# Mutations in a minibinder against putative peptidase YgaJ

The target is the putative peptidase YgaJ from Actinomycetes.

Target sequence: MTGTPTIALLGGGFSDDPDTLLDDYVLERAGRTRPKVCFLPTASGDAPGYIEAFHTAFAPRACEKSHLELFRRTVTDLRPFVLSQDIVYVGGGNTANMLAVWRVHGLDAILREAYEAGVVLCGISAGACCWFESAYSDSFGPPVPLADGLGLLPGSLCPHYDSEPERRPGYRAAVNARALPGGWAVDDGAAGLFADGRLVDVVTRTPGATLRRVDIGEDGSVGEVAQAARTLGRQRRAPGQPARRQLRSRSRD

Starting binder sequence: HHSDGGDTDADRAERQARIAILQKYVNRHQAGIKRSDASKPKKADDRNDIELIEDLIADVAAQ

All structures and outcomes here are computed predictions, not laboratory measurements.

## 1. H29M

Q: Would H29M be a step backward from the starting binder, our first working design?

A: Yes, predicted binding worsens sharply. His29, in the binder's first helix, hydrogen-bonds to target Asn97 and rests against it and Phe140. With methionine, the candidate has no reliable placement on the target, plausibly because this flexible, nonpolar side chain cannot replace the ring and its hydrogen bond.

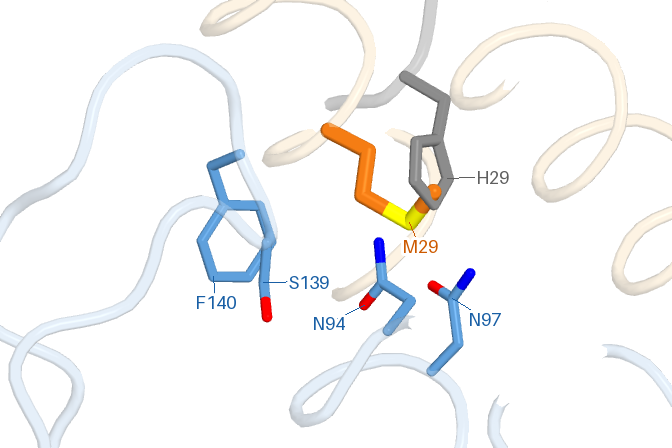
H29M, with the old side chain in gray, the new one in orange, and target Asn94, Asn97, Ser139 and Phe140 in blue. Dashes in these pictures mark polar contacts in a single prediction; the description keeps to bonds found in a majority of the models.

## 2. D49S

Q: Tighter or looser binding after D49S?

A: Looser, by prediction. Asp49, in the binder's second helix, forms a hydrogen bond with target Asn97 and a salt bridge with target Arg250. Serine keeps the hydrogen bond but has no charge for the salt bridge, and binder Asp45 also loses touch with Arg250. Giving up that arginine with nothing in return probably explains the decline.

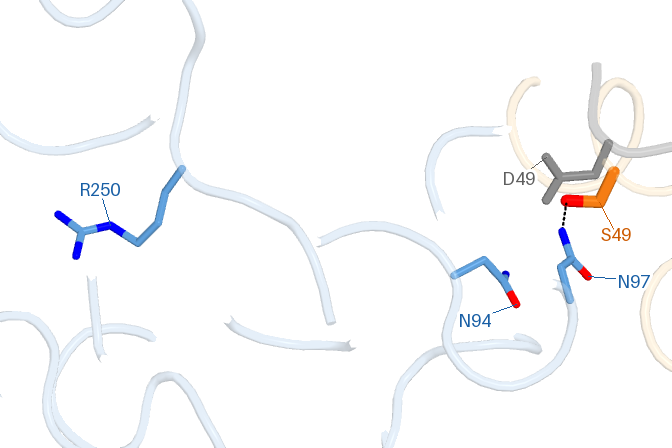
D49S beside target Asn94, Asn97 and Arg250.

## 3. D45Y

Q: I'm deciding whether to order the D45Y candidate. Does it bind better or worse than the working design?

A: Worse; predicted binding drops steeply. This second-helix position trades target Arg250 for Ala47, and the binder shifts. Its Asp49 loses the salt bridge to Arg250 but hydrogen-bonds to target Asn94, its Arg28 pairs with target Asp148, and its Ile53 meets target Asn97. Given these gains, the contacts alone do not explain so large a drop.

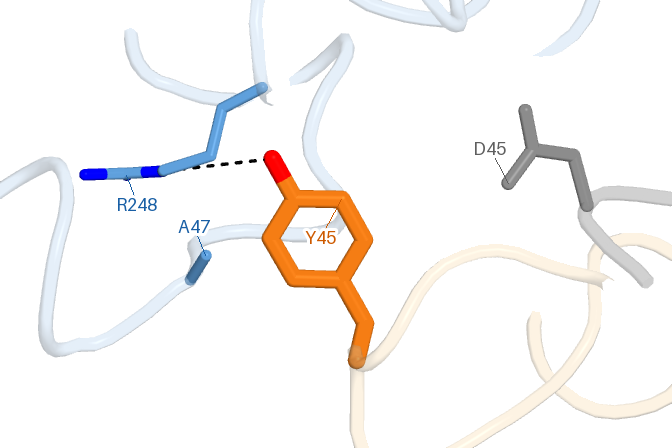
D45Y near target Ala47 and Arg248, with the old binder laid onto the new pose.

## 4. R18V

Q: Could you let me know whether R18V is likely to hurt the interaction?

A: Yes, it is predicted to hurt badly. Arg18, in the binder's first helix, lies against target Arg103 and Val104, and with valine no convincing complex emerges. Valine may be too short to reach those residues, and its branching near the backbone is less favorable in a helix.

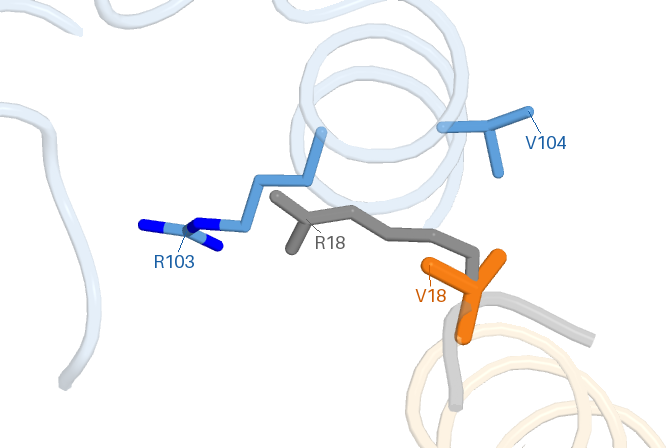
R18V beside target Arg103 and Val104.

## 5. L52E

Q: Does L52E reduce the binder's affinity for the target?

A: Yes, predicted affinity falls a long way. Leu52, in the binder's second helix, covers target Gly45 and Phe71, while the glutamate candidate cannot be placed with confidence. The likely problem is the cost of stripping water from a carboxylate to press it against a nonpolar surface.

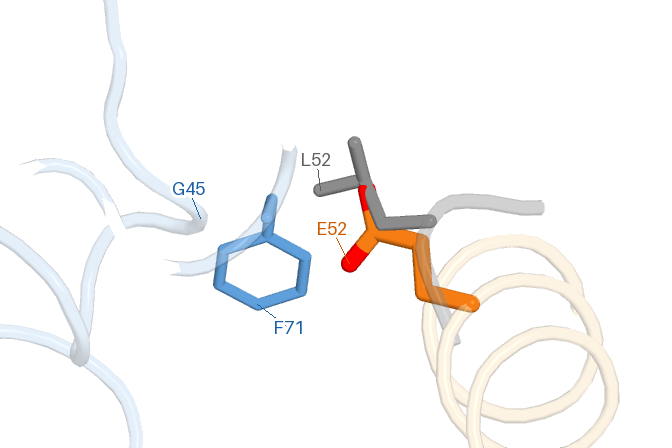
L52E beside target Gly45 and Phe71.

## 6. R18K+H29Y+D49W

Q: True or false: R18K+H29Y+D49W would outperform the working design in binding the target.

A: True, it is predicted to bind better, and it becomes the working design. The binder shifts, and Trp49 replaces aspartate's hydrogen bond and salt bridge with broad packing across target Ala43, Ser44, Gly45, Phe71, Asn94 and Asn97. Binder Asp45 also leaves target Arg250.

In the first helix, Tyr29 hydrogen-bonds to target Asn94 as well as Asn97 but gives up Phe140. Lys18 loses target Arg103, stays against Val104 and hydrogen-bonds to its backbone. The large tryptophan ring could make up for losing Arg250, but this candidate cannot assign credit to any one mutation.

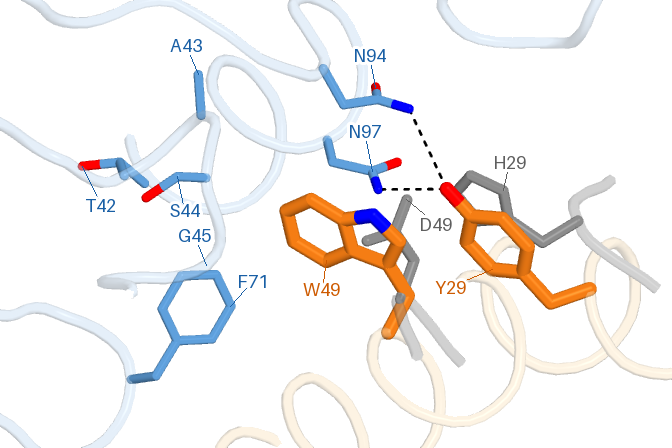
D49W and H29Y among target Ala43, Ser44, Gly45, Phe71, Asn94 and Asn97.

## 7. Y29A+L52H+D55T

Q: Would Y29A+L52H+D55T be a step backward?

A: Yes, a large one in predicted binding, with no dependable bound arrangement. Alanine cannot make Tyr29's hydrogen bonds to target Asn94 and Asn97. Histidine brings polarity where Leu52 covers target Gly45 and Phe71, and threonine lacks the charge that pairs Asp55, in the binder's second helix, with target Arg72. Any or all of these could be responsible.

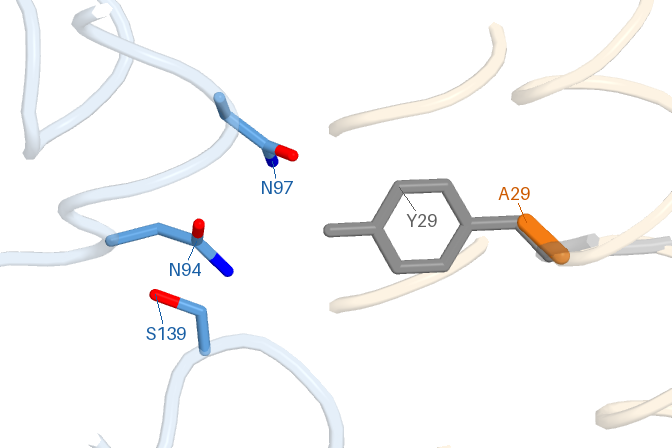
Y29A near target Asn94, Asn97 and Ser139, with the candidate laid onto the earlier design's pose.

## 8. D46F

Q: Is binding tighter or looser after D46F?

A: Looser, as modelled. Asp46, in the binder's second helix, has no lasting contact with the target, and phenylalanine only grazes target Phe140. That probably offers too little to justify exchanging a well-hydrated charge for a greasy ring.

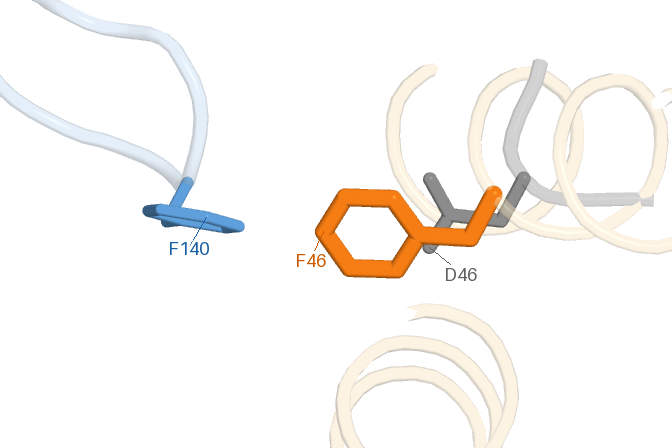
D46F beside target Phe140.

## 9. Y29H

Q: Before I order the Y29H candidate, does it bind better or worse than the working design?

A: Better; predicted binding improves, and the mutation is carried forward with Lys18 and Trp49. The restored histidine gives up the hydrogen bond to target Asn94, keeps the one to Asn97 and regains Phe140. Binder Ile21 also settles against target Ala100. The smaller ring seems to fit better, which suggests that candidate 6 improves despite its tyrosine.

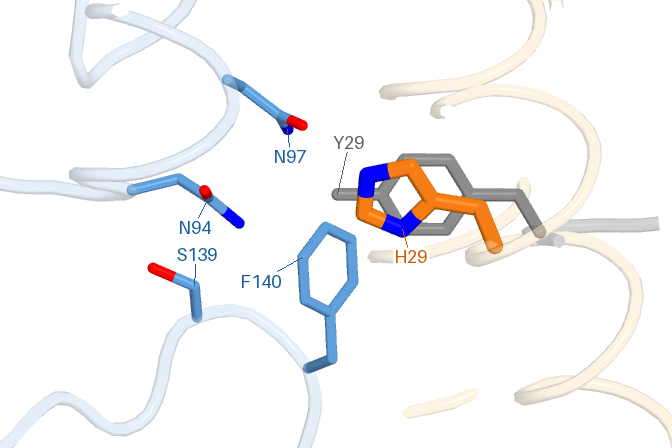
Y29H beside target Asn94, Asn97, Ser139 and Phe140.

## 10. W49S

Q: Would you mind telling me whether W49S is likely to hurt the interaction?

A: Yes, the predicted harm is large. Serine hydrogen-bonds to target Asn97 but abandons the surface that tryptophan covers, including Ala43, Ser44, Gly45, Phe71 and Asn94. Binder Ile21 also comes off target Ala100. A small polar side chain apparently cannot substitute for the ring's wide footprint.

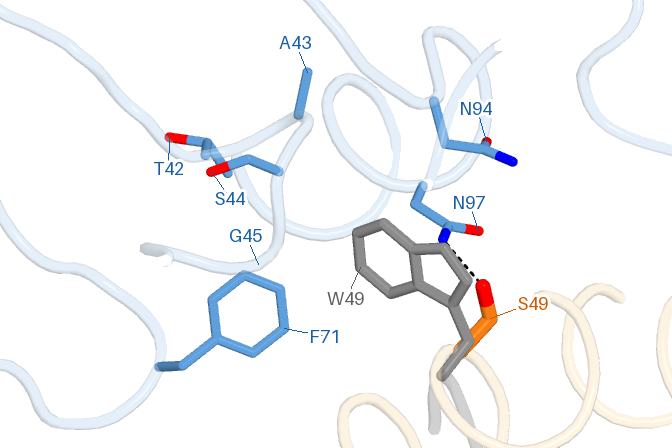
W49S among target Ala43, Ser44, Gly45, Phe71, Asn94 and Asn97.

## 11. K18W+H29S+W49F

Q: Does K18W+H29S+W49F reduce affinity for the target?

A: Yes, predicted affinity decreases greatly, and the binder's position becomes uncertain. A bulky ring replaces the lysine that hydrogen-bonds to the backbone of target Val104. Serine is probably too short to span target Asn97 and Phe140 as His29 does, and phenylalanine offers less surface than Trp49. Their separate effects cannot be untangled here.

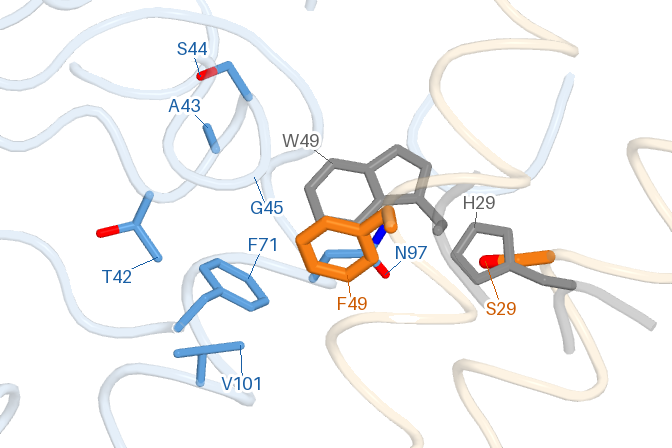
W49F and H29S among target Ala43, Ser44, Gly45, Phe71, Asn97 and Val101.

## 12. W49L

Q: True or false: W49L would outperform the working design in binding the target.

A: False, it is predicted to underperform by a wide margin. Leucine reaches target Asn94 and Asn97 but not Ala43, Ser44, Gly45 or Phe71, and binder His29 loses both its hydrogen bond and its packing with Asn97. New contacts from binder Leu22 to target Ala100 and binder Ile53 to target Phe71 do not compensate. Position 49 seems to need breadth and shape beyond simple hydrophobicity.

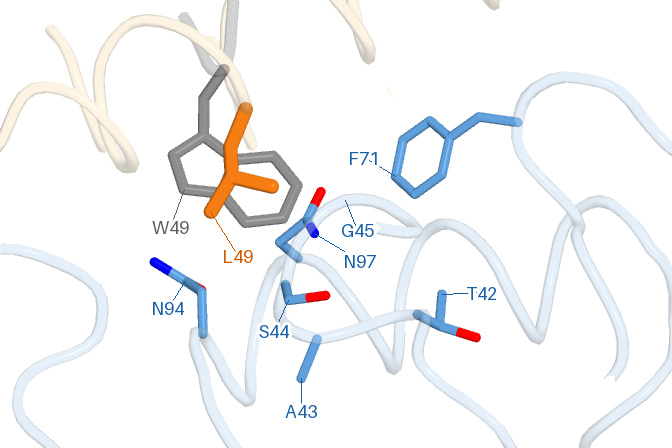
W49L among target Ala43, Ser44, Gly45, Phe71, Asn94 and Asn97.

## 13. R28L+R35I+I53S

Q: Would R28L+R35I+I53S set this binder back?

A: Yes, predicted binding worsens greatly, and no trustworthy complex remains. In the working design, first-helix Arg28 leans on target Phe140, loop residue Arg35 brushes target Pro142, and second-helix Ile53 just reaches target Asn97. The mutations remove positive charges and put a weaker helix former at position 53. Binder stability might suffer, but these modest contacts do not single out a cause.

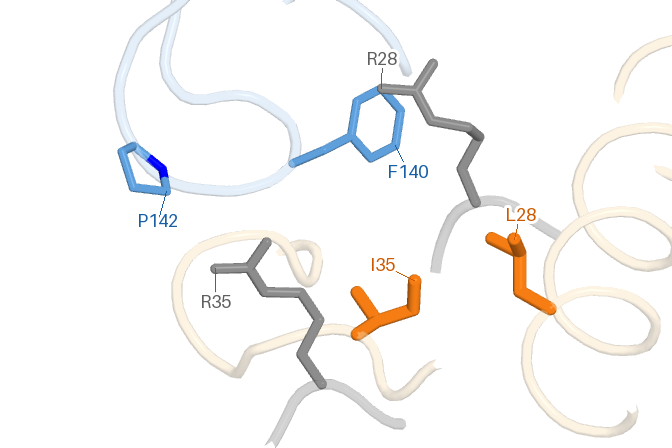
R35I and R28L near target Phe140 and Pro142, with the candidate laid onto the earlier design's pose.

## 14. I53L

Q: Tighter or looser binding after I53L?

A: Neither, really; predicted binding is about the same, and Ile53 stays. Isoleucine skims target Asn97, while leucine makes similarly faint contact with target Phe71, Asn97 and Val101. Exchanging nonpolar side chains of equal size seems to matter little where contact is so light.

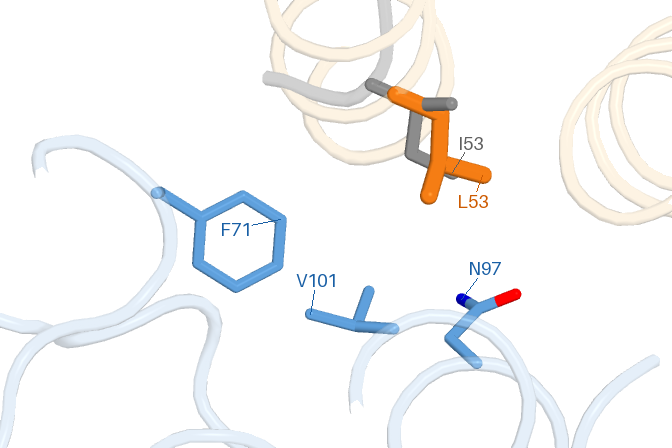
I53L beside target Phe71, Asn97 and Val101.

## 15. Y25V

Q: I'm considering ordering the Y25V candidate. Does it bind better or worse than the working design?

A: Better; predicted binding improves, and Val25 joins the working design. At this first-helix position, valine keeps tyrosine's contacts with target Ala100 and Phe140 but drops Ala96. Meanwhile, binder Leu22 gains packing against target Ala100 and Val101, and binder Ile53 sits more firmly on target Asn97. Removing the bulky ring may let both helices settle more snugly.

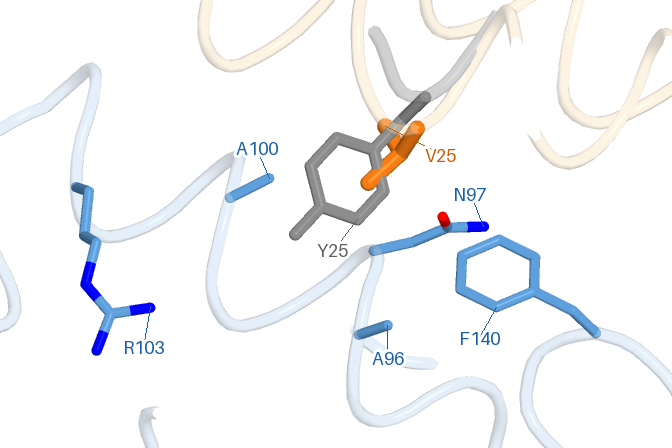
Y25V beside target Ala96, Asn97, Ala100, Arg103 and Phe140.

## 16. D46F

Q: With Val25 in place, could you tell me whether D46F is likely to hurt the interaction?

A: No, the predicted interaction stays about the same, and Asp46 is retained. The aspartate still has no stable target partner, whereas phenylalanine now rests against target Phe140. Binder Lys42 also gains a hydrogen bond to the backbone of target Asp138 and contact with Gly141. These additions may offset the cost seen in candidate 8, so the same mutation can fare differently as its surroundings change.

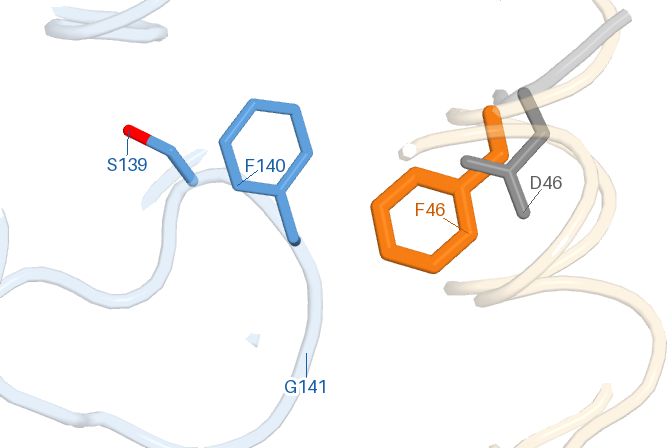
D46F beside target Ser139, Phe140 and Gly141.

## 17. K18V+H29F+W49E

Q: Does K18V+H29F+W49E reduce the binder's affinity?

A: Yes, predicted affinity decreases sharply, with no clear way for the candidate to dock. Valine shortens the side chain that reaches target Val104, and phenylalanine cannot make His29's hydrogen bond to target Asn97. Glutamate puts a charge where Trp49 covers target Gly45, Phe71 and their neighbors. Each is a plausible liability, but none is isolated here.

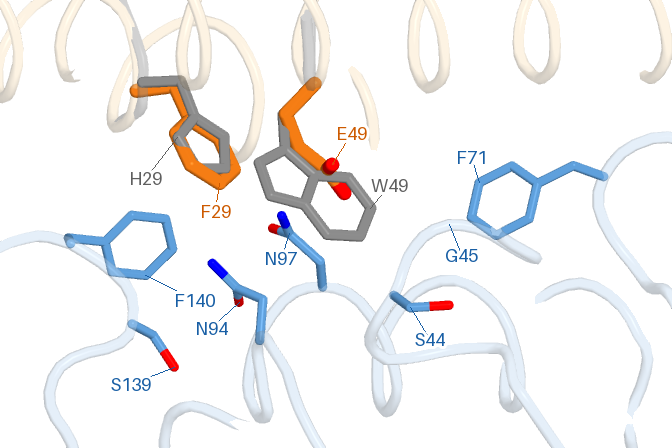
W49E and H29F near target Gly45, Phe71, Asn94, Asn97 and Phe140, with the candidate laid onto the earlier design's pose.

## The resulting design

Candidate 15 is the best overall. It carries R18K+Y25V+D49W relative to the starting binder and is predicted to bind far better, with a confidently modelled interface.

Final binder sequence: HHSDGGDTDADRAERQAKIAILQKVVNRHQAGIKRSDASKPKKADDRNWIELIEDLIADVAAQ

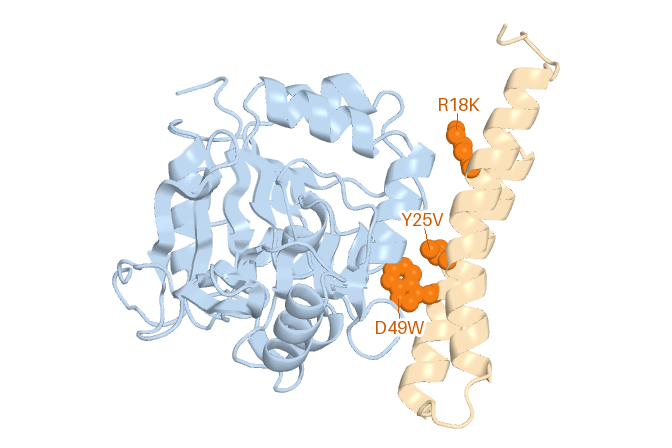
The whole final complex, with the target in pale blue, the binder in pale orange and the side chains that differ from the start as orange spheres.

## What this target wants from a binder

On the binder's second helix, the predictions favor tryptophan at position 49, spread across target Ala43 to Gly45, Phe71, Asn94 and Asn97. Beside it, they favor nonpolar Leu52 over target Gly45 and Phe71. Position 53 accepts isoleucine or leucine, and binder Leu56, never varied, rests on target Val101.

On the first helix, they favor histidine at 29, which combines a hydrogen bond to target Asn97 with packing against Phe140, a ring that binder Arg28 also touches. Compact valine is preferred to tyrosine at 25, where it joins binder Ile21 and Leu22 in covering the nonpolar target patch of Ala100, Val101 and Val104. Position 18 appears to suit a long, flexible lysine or arginine that reaches target Val104.

The predictions argue against valine at binder position 18, methionine at 29, tyrosine at 45, serine or leucine at 49, and glutamate at 52, while phenylalanine at 46 is neutral at best. Overall, they favor a close fit around target Asn97 and its nonpolar neighbors over extra contacts at the edge of the interface.